Changing a minibinder against a tick hexosyltransferase: a residue-by-residue walkthrough

Target, a hexosyltransferase from Ixodes (possibly one domain of it): MFFIHSAAGHQVHRKVIRQFVGNAALSTAHDWTTVFFVGISKNRTASRAVQDEATKYGDVVILPYEDTYRNLTYKFVYGMKWTLEFCPSVKYIVKFDDDMVANLVRVVRYLRRLRASPGSEIHCYVWNRKTVHRETESPWYLPSDVYPRDTFPDYCSGRAIFFKSEALRRLYSASFCLPFHGIDDVYVTGDAALWAKDHWSGKGELTIAMLRCI
Starting binder, a 92-residue minibinder: MSLAERLLDAEELDDDLFDAAIDEIERLFAKRKKDPDAETDPGELLALLLAIQYLDPDIDVDFPDDDDDGGGGIYSPEEAYEALRARRRARR

A model of the two together, with the target as the first chain:
């Protein structure tokens, strides 16, 4: 399943991705589904356009939250919920942002590697021990009363994340066990992954593996 | 007919179409660099890059040191553009 984070106003990006990544012949040949996860726009014209697009193509999921940068964590968590509810047979998730380029031959090759990996492994570009942003001017600002630690756990860059259905279920469940914050890739692949690792003894640990060496 | 539409209709990526596509991508990146605050149509750039990757999947992003399969096949527009520049040099 291609799990695509899209902004409400990015209809052109979705059209292009639908044509090349969501290509009907390739999707049938590989048994793929492409889904765009979009929040609610305050702009009524944009909101109607997304609703019309969803009706026309059937590949847009409009999630129950306002589509803002500070609400990206809701997009990720609600997207996982939707996937677990409506796609229970999904085996592989390829999450990427709607401004990314895909080489589908290379993606298919990587999915074979992911298939051989433990279901608890999350494959991405890993950020190690990044400092929490305490500057009020930062778009990633987190005050110490919201996030007491001075460094983030290791987390995935949100650009591209490859994982299996086991990791999907565990990340979603863990996301309700922590104080909420608006930095989605840190929240889901860092904080939730760490919580699941610490509290789910006797099962394979959720781990983050680099998509590339180094 | 736009260049992206010509790529969509193409069965193969011949040298003339490839050179035209990479020249347009260079123009769009140069426009972005000259005015980084300007709203560039990111859909046009994305369309060209995706169309080329669809027609020629052998164009890879080359990551130095210990690459086994590359970056899983998902790249930034900048990374994809650098791969195209490398391929153009190799074709000559």
């Amino acid at each position: 399943m291609f799990f695509i984070h899209s902004a409400a106003g990015h209809q052109v990006h979705r059209k292009v991705i639908r044509q090349f990544v969501g290509n009907a012949a390739l999707s049938t040949a590989h048994d793929w589904t492409t889904v765009f996860f979009v929040g609610i726009s305050k702009n009524r014209t944009a909101s109607r356009a997304v609703q019309d697009e969803a009706t026309k193509y059937g590949d847009v999921v409009i999630l129950p939250y306002e589509d803002t940068y500070r609400n990206l964590t809701y997009k990720f968590v609600y997207g996982m919920k939707w996937t677990l509810e409506f796609c229970p047979s999904v085996k592989y998730i390829v999450k990427f942002d709607d401004d990314m380029v895909a080489n589908l031959v290379r993606v298919v090759r990587y999915l074979r590697r992911l298939r051989a990996s433990p279901g608890s492994e999350i494959h991405c570009y890993v950020w190690n021990r990044k400092t929490v942003h305490r500057e009020t001017e930062s778009p990633w600002y987190l005050p110490s009363d919201v996030y007491p630690r001075d460094t983030f756990p290791d987390y995935c860059s949100g650009r591209a994340i490859f994982f299996k259905s086991e990791a999907l279920r565990r990340l979603y469940s863990a996301s309700f066990c922590l104080p909420f914050h608006g930095i989605d890739d840190v929240y889901v692949t860092g904080d939730a992954a760490l919580w699941a690792k610490d509290h789910w003894s006797g099962k394979g640990e959720l781990t983050i593996a680099m998509l590339r060496c180094i | 007919m736009s260049l992206a539409e010509r790529l969509l209709d193409a069965e193969e990526l011949d040298d003339d179409l490839f050179d035209a596509a990479i020249d347009e991508i260079e123009r769009l990146f140069a426009k972005r660099k000259k005015d980084p605050d300007a709203e560039t149509d990111p859909g046009e750039l994305l369309a060209l890059l995706l169309a080329i990757q669809y027609l020629d999947p052998d164009i890879d992003v080359d990551f130095p040191d210990d690459d086994d399969d590359g970056g899983g096949g998902i790249y930034s527009p900048e990374e994809a553009y650098e791969a195209l520049r490398a391929r153009r040099r190799a074709r000559r």

The site has two characters. The target's Val12, His13, Val16, Ile17, Phe20 and Val21 form a mostly greasy helical face, continued by Met100, Val101 and Ala102 in a loop and by a pocket that includes Phe96, Val107, Ala160 and Phe162. Beside this lies a basic patch with Arg106, Arg109, Arg112 and Arg113. The binder lays its helix 3 (Leu46, Ala47, Leu50, Tyr54) on the greasy face, puts Ile74 into the pocket, and carries many acidic loop residues. Everything below, structures and binding effects alike, is computed; nothing was measured at the bench.

1. The first mutant has four changes to the starting design: valine in place of Ala4, tyrosine in place of Leu50, asparagine in place of Asp67 and serine in place of Gly71. Leu50 sits mid-helix on the target's Val16, Ile17, Phe20, Val101 and Ala102; Gly71 grazes Leu211 and Arg212, and the other two touch nothing steadily. Judged against the starting design, this mutant's predicted hold on the target is firmer, so it becomes the current lead. Tyr50 keeps the greasy contacts, adds Val21, and its side chain hydrogen-bonds to the backbone of the target's Met100 and Ala102. That mix of ring and polar group probably helps, though the four changes aren't separated.

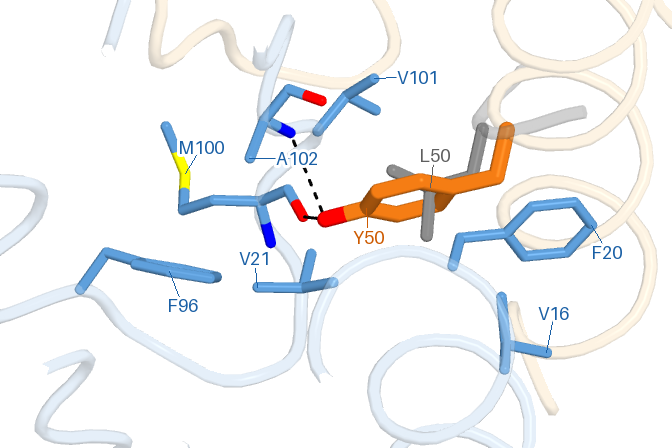
Tyrosine in place of Leu50 (old side chain gray, new one orange), with the target's Val16, Phe20, Val21, Phe96, Met100, Val101 and Ala102 in blue. Dashes in these pictures mark polar contacts in a single prediction; the description keeps to bonds found in a majority of the models.

2. Next come glutamine in place of Tyr54, alanine in place of Asp60, glutamate in place of Asp68 and phenylalanine in place of Ile74. Tyr54 packs on the target's Phe20, Asp60 forms a salt bridge with Arg106, Asp68 is free, and Ile74 fills the pocket. In our computational screen, this set is predicted to leave binding about unchanged, and the lead stays. Gln54 still reaches Phe20, and Phe74 still fills the pocket, adding Val94. Ala60 loses Arg106 altogether, so that salt bridge may be worth little, unless another change offsets its loss.

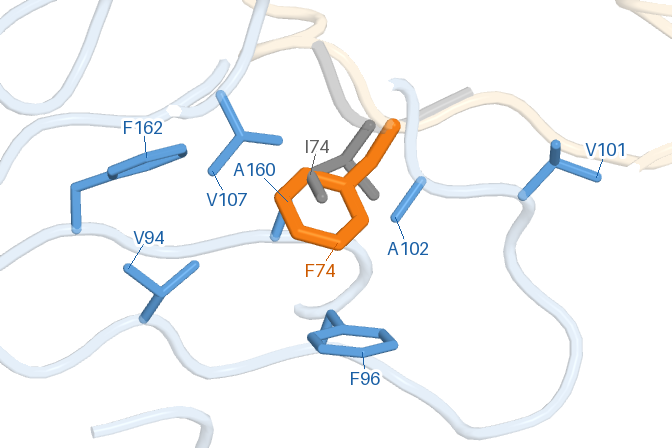
Phenylalanine in place of Ile74, with the target's Val94, Phe96, Val101, Ala102, Val107, Ala160 and Phe162.

3. This mutant has tryptophan in place of Ala47, leucine in place of Tyr50 and tyrosine in place of Asp62. Ala47 packs on the target's Val16, Tyr50 makes the contacts described above, and Asp62 touches nothing steadily. It is this trio that is being evaluated, and the resulting binder is predicted to be far looser than the current lead, which stays. The model gives no trustworthy bound arrangement, so there are no new contacts to read. Losing the tyrosine's polar group and squeezing a bulky ring in at 47 are both plausible causes.

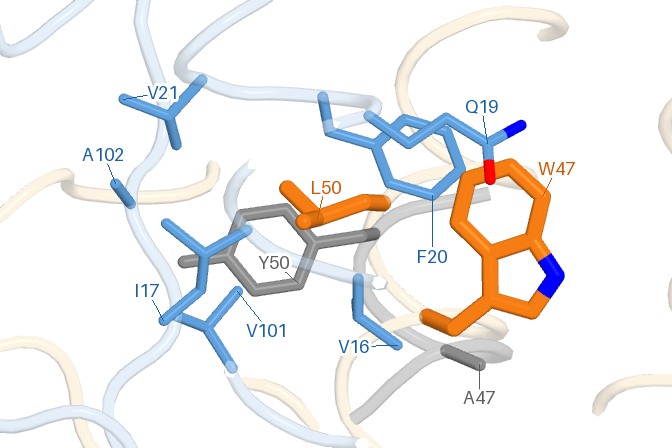
Leucine in place of Tyr50 and tryptophan in place of Ala47, laid onto the earlier design's pose, with the target's Val16, Ile17, Gln19, Phe20, Val21, Val101 and Ala102.

4. Here the changes are isoleucine in place of Val61, aspartate in place of Asn67 and glutamate in place of Asp68, all loop positions without steady contacts in the lead. The verdict on the set is roughly unchanged predicted binding, and the lead stays. Ile61 just grazes the target's Arg106, the backbone at Asp67 hydrogen-bonds to Arg212, and Glu68 remains free. Small gains at the rim may simply count for little.

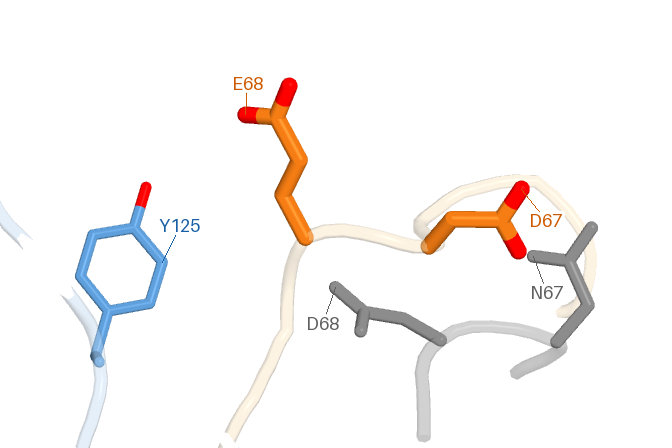
Aspartate in place of Asn67 and glutamate in place of Asp68, with the old binder laid onto the new pose and the target's Tyr125.

5. Now tryptophan in place of Asp62, phenylalanine in place of Asp69 and arginine in place of Ile74. Asp62 is free, Asp69 brushes the target's Tyr110 and Arg113, and Ile74 fills the pocket. Relative to the current lead, the combination is likely detrimental to binding by this prediction, and the lead stays. Trp62 finds Leu211 and Phe69 finds His133, but Arg74 keeps only a backbone hydrogen bond to Arg159. The pose shifts, and the backbone pairings of Gly73 with Asn103 and Tyr75 with Val101 are lost. A charged side chain is a poor match for a greasy pocket, which may be the main cost.

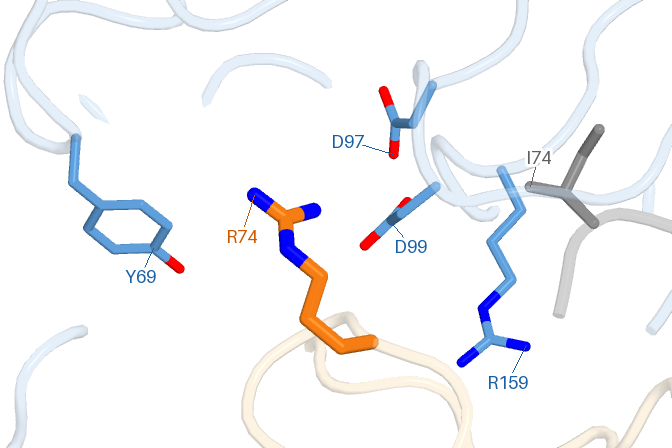
Arginine in place of Ile74, with the old binder laid onto the new pose and the target's Tyr69, Asp97, Asp99 and Arg159.

6. This mutant carries valine in place of Ala47, leucine in place of Tyr50, lysine in place of Gln53 and aspartate in place of Asn67. Ala47 and Tyr50 sit on the greasy face, Gln53 packs on the target's Asn103 and hydrogen-bonds to the backbone of Ala102, and Asn67 is free. Judged against the current lead, its predicted hold is much looser, and the lead stays. Again no bound pose is credible. The loss of Tyr50's polar contacts is a reasonable suspect, but not an isolated one.

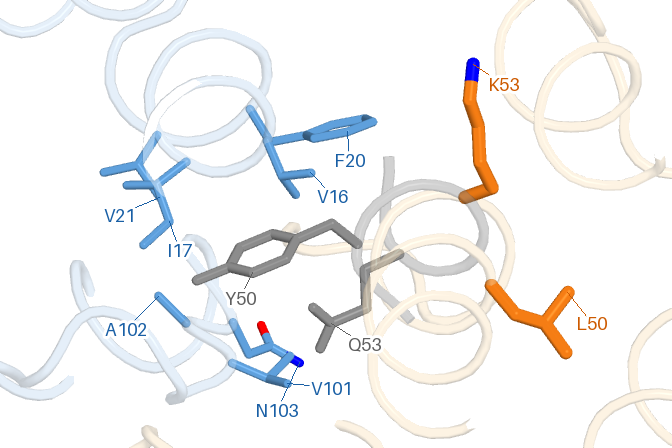
Leucine in place of Tyr50 and lysine in place of Gln53, laid onto the earlier design's pose, with the target's Val16, Ile17, Phe20, Val21, Val101, Ala102 and Asn103.

7. The changes are asparagine in place of Asp41, serine in place of Gly72 and methionine in place of Glu79. Asp41 grazes the target's His13, Gly72 brushes several residues including Phe162 and Leu211, and Glu79 forms a salt bridge with Arg159. In our computational screen, the set is predicted to leave binding about the same, and the lead stays. Ser72 packs on Phe162 and Leu211, while Met79 swaps the salt bridge for contact with Ile214. That exchange of charge for greasy contact may roughly balance.

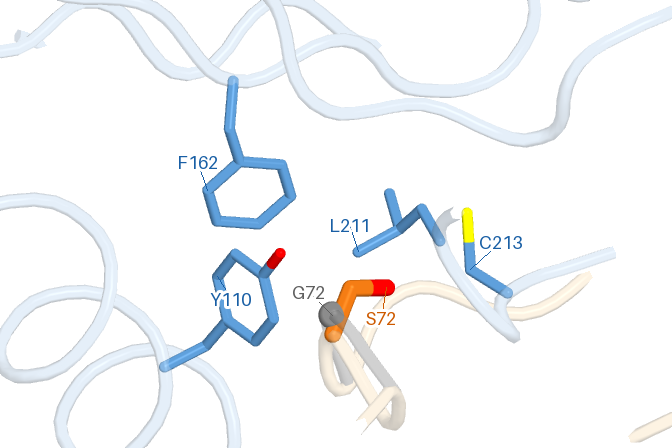
Serine in place of Gly72, with the target's Tyr110, Phe162, Leu211 and Cys213.

8. Alanine in place of Leu46, glycine in place of Phe63 and serine in place of Ala80 come next. Leu46 packs on the target's His13, Val16 and Ile17, Phe63 touches nothing steadily, and Ala80 grazes Val101. It is this trio that is being evaluated, and the binder is predicted to be far looser than the current lead, which stays. No reliable pose emerges. Cutting Leu46 back to alanine removes greasy surface from the helical face, a likely contributor.

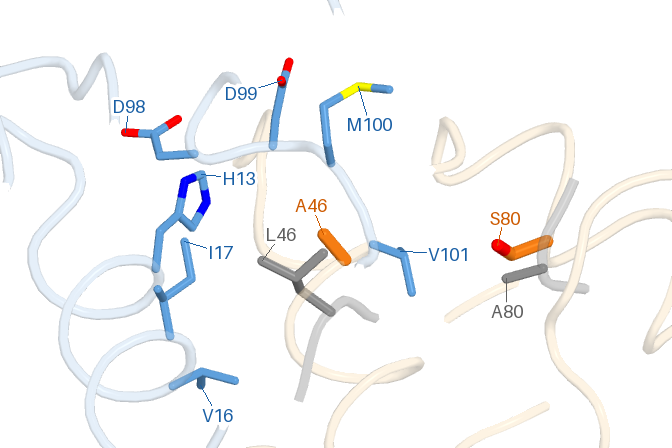
Alanine in place of Leu46 and serine in place of Ala80, with the target's His13, Val16, Ile17, Asp98, Asp99, Met100 and Val101.

9. This mutant has methionine in place of Leu8, alanine in place of Leu46 and aspartate in place of Tyr75. Leu8 packs on the target's Phe20, Leu46 is as before, and Tyr75 pairs backbone to backbone with Val101 and packs on Asn103 and Arg106. The verdict is severely reduced predicted binding, and the lead stays. Met8 keeps Phe20, Ala46 only skims Val16 and Val101, and Asp75 gains a salt bridge with Arg159, all in a different pose. The new salt bridge apparently doesn't repay the lost packing.

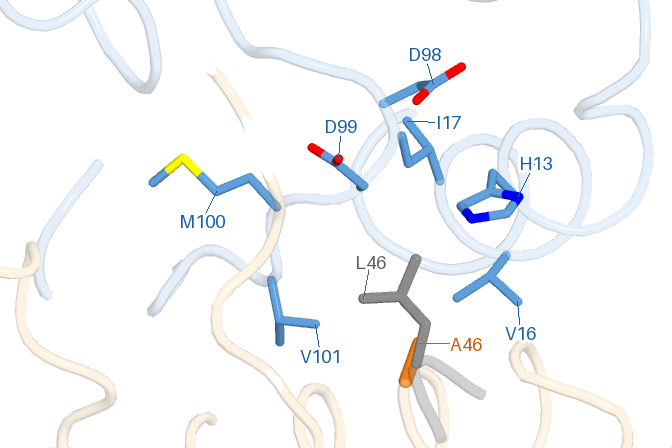
Alanine in place of Leu46, with the target's His13, Val16, Ile17, Asp98, Asp99, Met100 and Val101.

10. Here are leucine in place of Tyr50, isoleucine in place of Gln53, asparagine in place of Phe63 and glutamine in place of Ile74. Tyr50, Gln53 and Ile74 have the contacts already given; Phe63 is free. Relative to the current lead, the set is likely strongly detrimental by this prediction, and the lead stays. The model can't place the binder with confidence. Polar glutamine suits the greasy pocket badly, and Tyr50 is gone too, so the blame can't be divided.

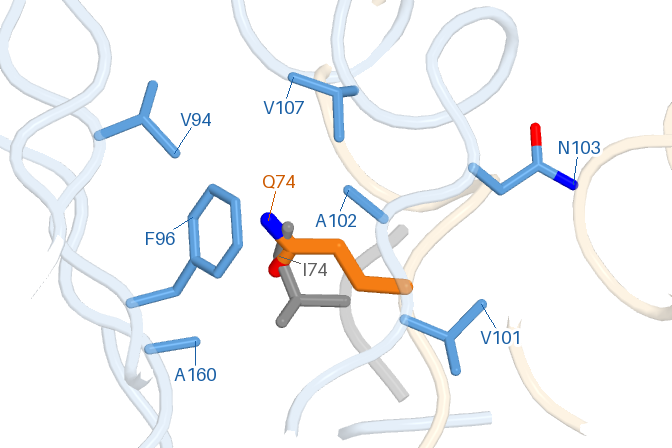
Glutamine in place of Ile74, laid onto the earlier design's pose, with the target's Val94, Phe96, Val101, Ala102, Asn103, Val107 and Ala160.

11. Valine replaces Ile22, leucine replaces Asp60 and threonine replaces Ser76. Ile22 makes no steady contact, Asp60 holds the target's Arg106 in a salt bridge, and Ser76 packs on Met100. Judged against the current lead, this mutant's predicted hold is firmer, and it takes over as lead. Leu60 only grazes Val101, Thr76 stays on Met100, and the unchanged Val61 now packs on Arg106. The contacts don't clearly explain the gain.

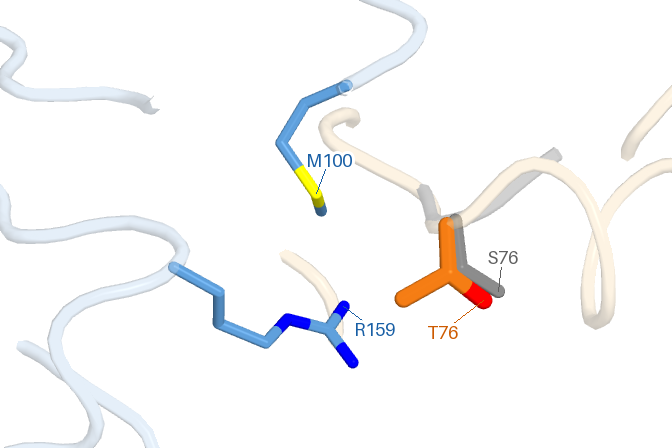
Threonine in place of Ser76, with the target's Met100 and Arg159.

12. On the new lead: valine in place of Leu49, histidine in place of Tyr50, valine in place of Ala51 and alanine in place of Gly73. Leu49 packs on the target's Val101, Ala51 grazes Phe20, Gly73 pairs by backbone with Asn103, and Tyr50 is as before. In our computational screen, the set is predicted to weaken binding, and the lead stays. His50 keeps Val16, Phe20, Val101 and the bond to Ala102's backbone, but loses Ile17, Val21 and the bond to Met100's. Val49 holds its contact, and Val51 and Ala73 add some. The smaller, more polar ring at 50 may be what costs.

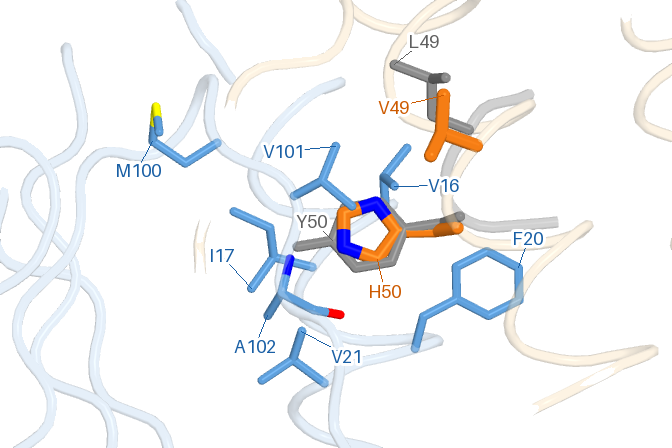
Histidine in place of Tyr50 and valine in place of Leu49, with the target's Val16, Ile17, Phe20, Val21, Met100, Val101 and Ala102.

13. Glutamate replaces Pro42, valine replaces Gln53 and aspartate replaces Asn67. Pro42 grazes the target's Val12, Gln53 hydrogen-bonds to Asn103 and to Ala102's backbone, and Asn67 is free. It is this trio that is being evaluated, and the binder is predicted to be tighter than the current lead, so it becomes the lead. Glu42 packs on His13, Val53 keeps only packing on Asn103, and Asp67 forms a salt bridge with Arg112 and packs on Arg109. The unchanged Asp58 also gains a salt bridge with Arg109. More acid against the basic patch is a likely reason.

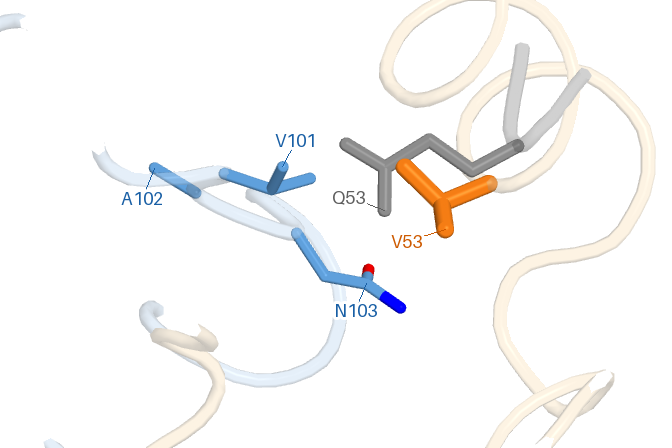
Valine in place of Gln53, with the target's Val101, Ala102 and Asn103.

14. Isoleucine replaces Val53, arginine replaces Val61, glutamine replaces Asp69 and phenylalanine replaces Tyr75. Val53 packs on the target's Asn103, Val61 on Arg106, Asp69 forms a salt bridge with Arg106, and Tyr75 pairs by backbone with Val101. The verdict is roughly unchanged predicted binding, and the lead stays. Ile53, Arg61 and Phe75 keep those contacts, while Gln69 moves to Tyr125, Val126 and Met210. Asp58 loses Arg109. New contacts from Gln69 may offset the lost charge pairs.

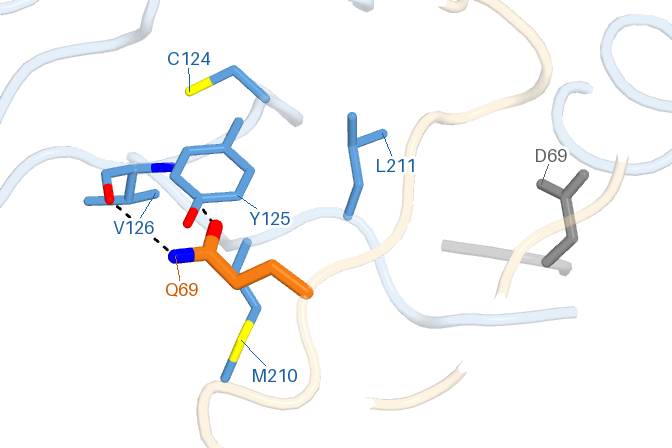
Glutamine in place of Asp69, with the old binder laid onto the new pose and the target's Cys124, Tyr125, Val126, Met210 and Leu211.

15. Isoleucine replaces Ala47, phenylalanine replaces Tyr54, leucine replaces Phe63 and glutamate replaces Ile74. Ala47 packs on the target's Val16, Tyr54 on Phe20, Phe63 brushes Arg106, and Ile74 fills the pocket. Relative to the current lead, the set is likely highly detrimental by this prediction, and the lead stays. Ile47 adds Phe20 and Phe54 keeps it, but Glu74 loses Val107 and Phe162. Burying a negative charge among greasy residues is the likeliest cost.

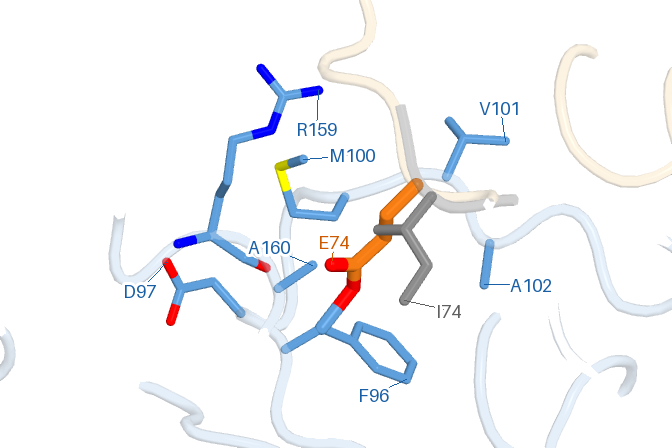
Glutamate in place of Ile74, with the target's Phe96, Asp97, Met100, Val101, Ala102, Arg159 and Ala160.

16. Isoleucine replaces Leu45, isoleucine replaces Val61 and leucine replaces Pro77. Leu45 has no steady contact, Val61 packs on the target's Arg106, and Pro77 grazes Asp99 and Val101. Judged against the current lead, the mutant's predicted hold is neither clearly firmer nor looser, and the lead stays. All three positions keep much the same contacts, which fits the result, although Asp58 loses its salt bridge with Arg109.

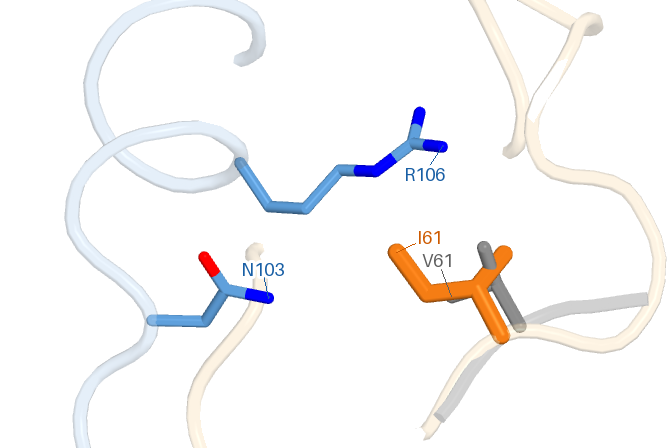
Isoleucine in place of Val61, with the target's Asn103 and Arg106.

The best design overall is therefore the mutant from paragraph 13, predicted to bind far better than the starting design. Position 67 is back to its original aspartate.

Final binder: MSLVERLLDAEELDDDLFDAAVDEIERLFAKRKKDPDAETDEGELLALLYAIVYLDPDILVDFPDDDDDGSGGIYTPEEAYEALRARRRARR

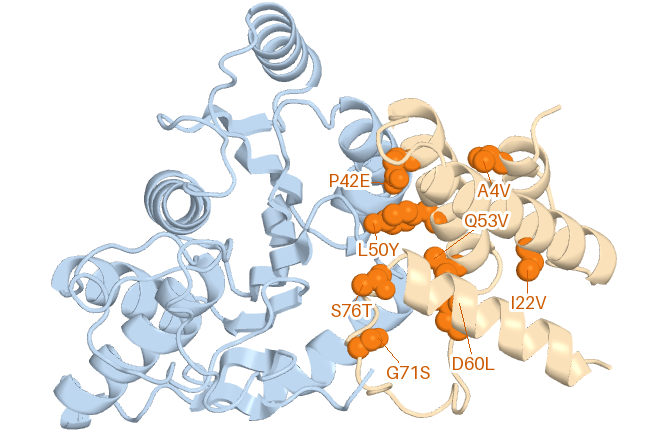
The whole final complex, target pale blue and binder pale orange, with the side chains that differ from the start as orange spheres.

What does this target want from a binder? The predictions favor a greasy helix with one well-placed polar group. Tyrosine at 50 is the best-supported choice: it arrives with a gain, and every set that removes it does worse, though always alongside other changes. Keep leucine at 46, since both sets with alanine there fall far behind, and keep alanine at 47, where larger residues appear only in failing sets. Position 74 needs a greasy side chain: isoleucine or phenylalanine serves, while sets with arginine, glutamine or glutamate all lose ground. At 53, valine or isoleucine looks acceptable when Tyr50 is present.

Around the arginines, acidic loop residues such as Asp58, Asp67, Asp68 and Asp69 make sense, but no single salt bridge looks essential: sets that drop those of Asp60, Glu79 or Asp69 hold level or better. Avoid charge in the pocket, and don't count on a new rim contact to make up for lost packing in the center.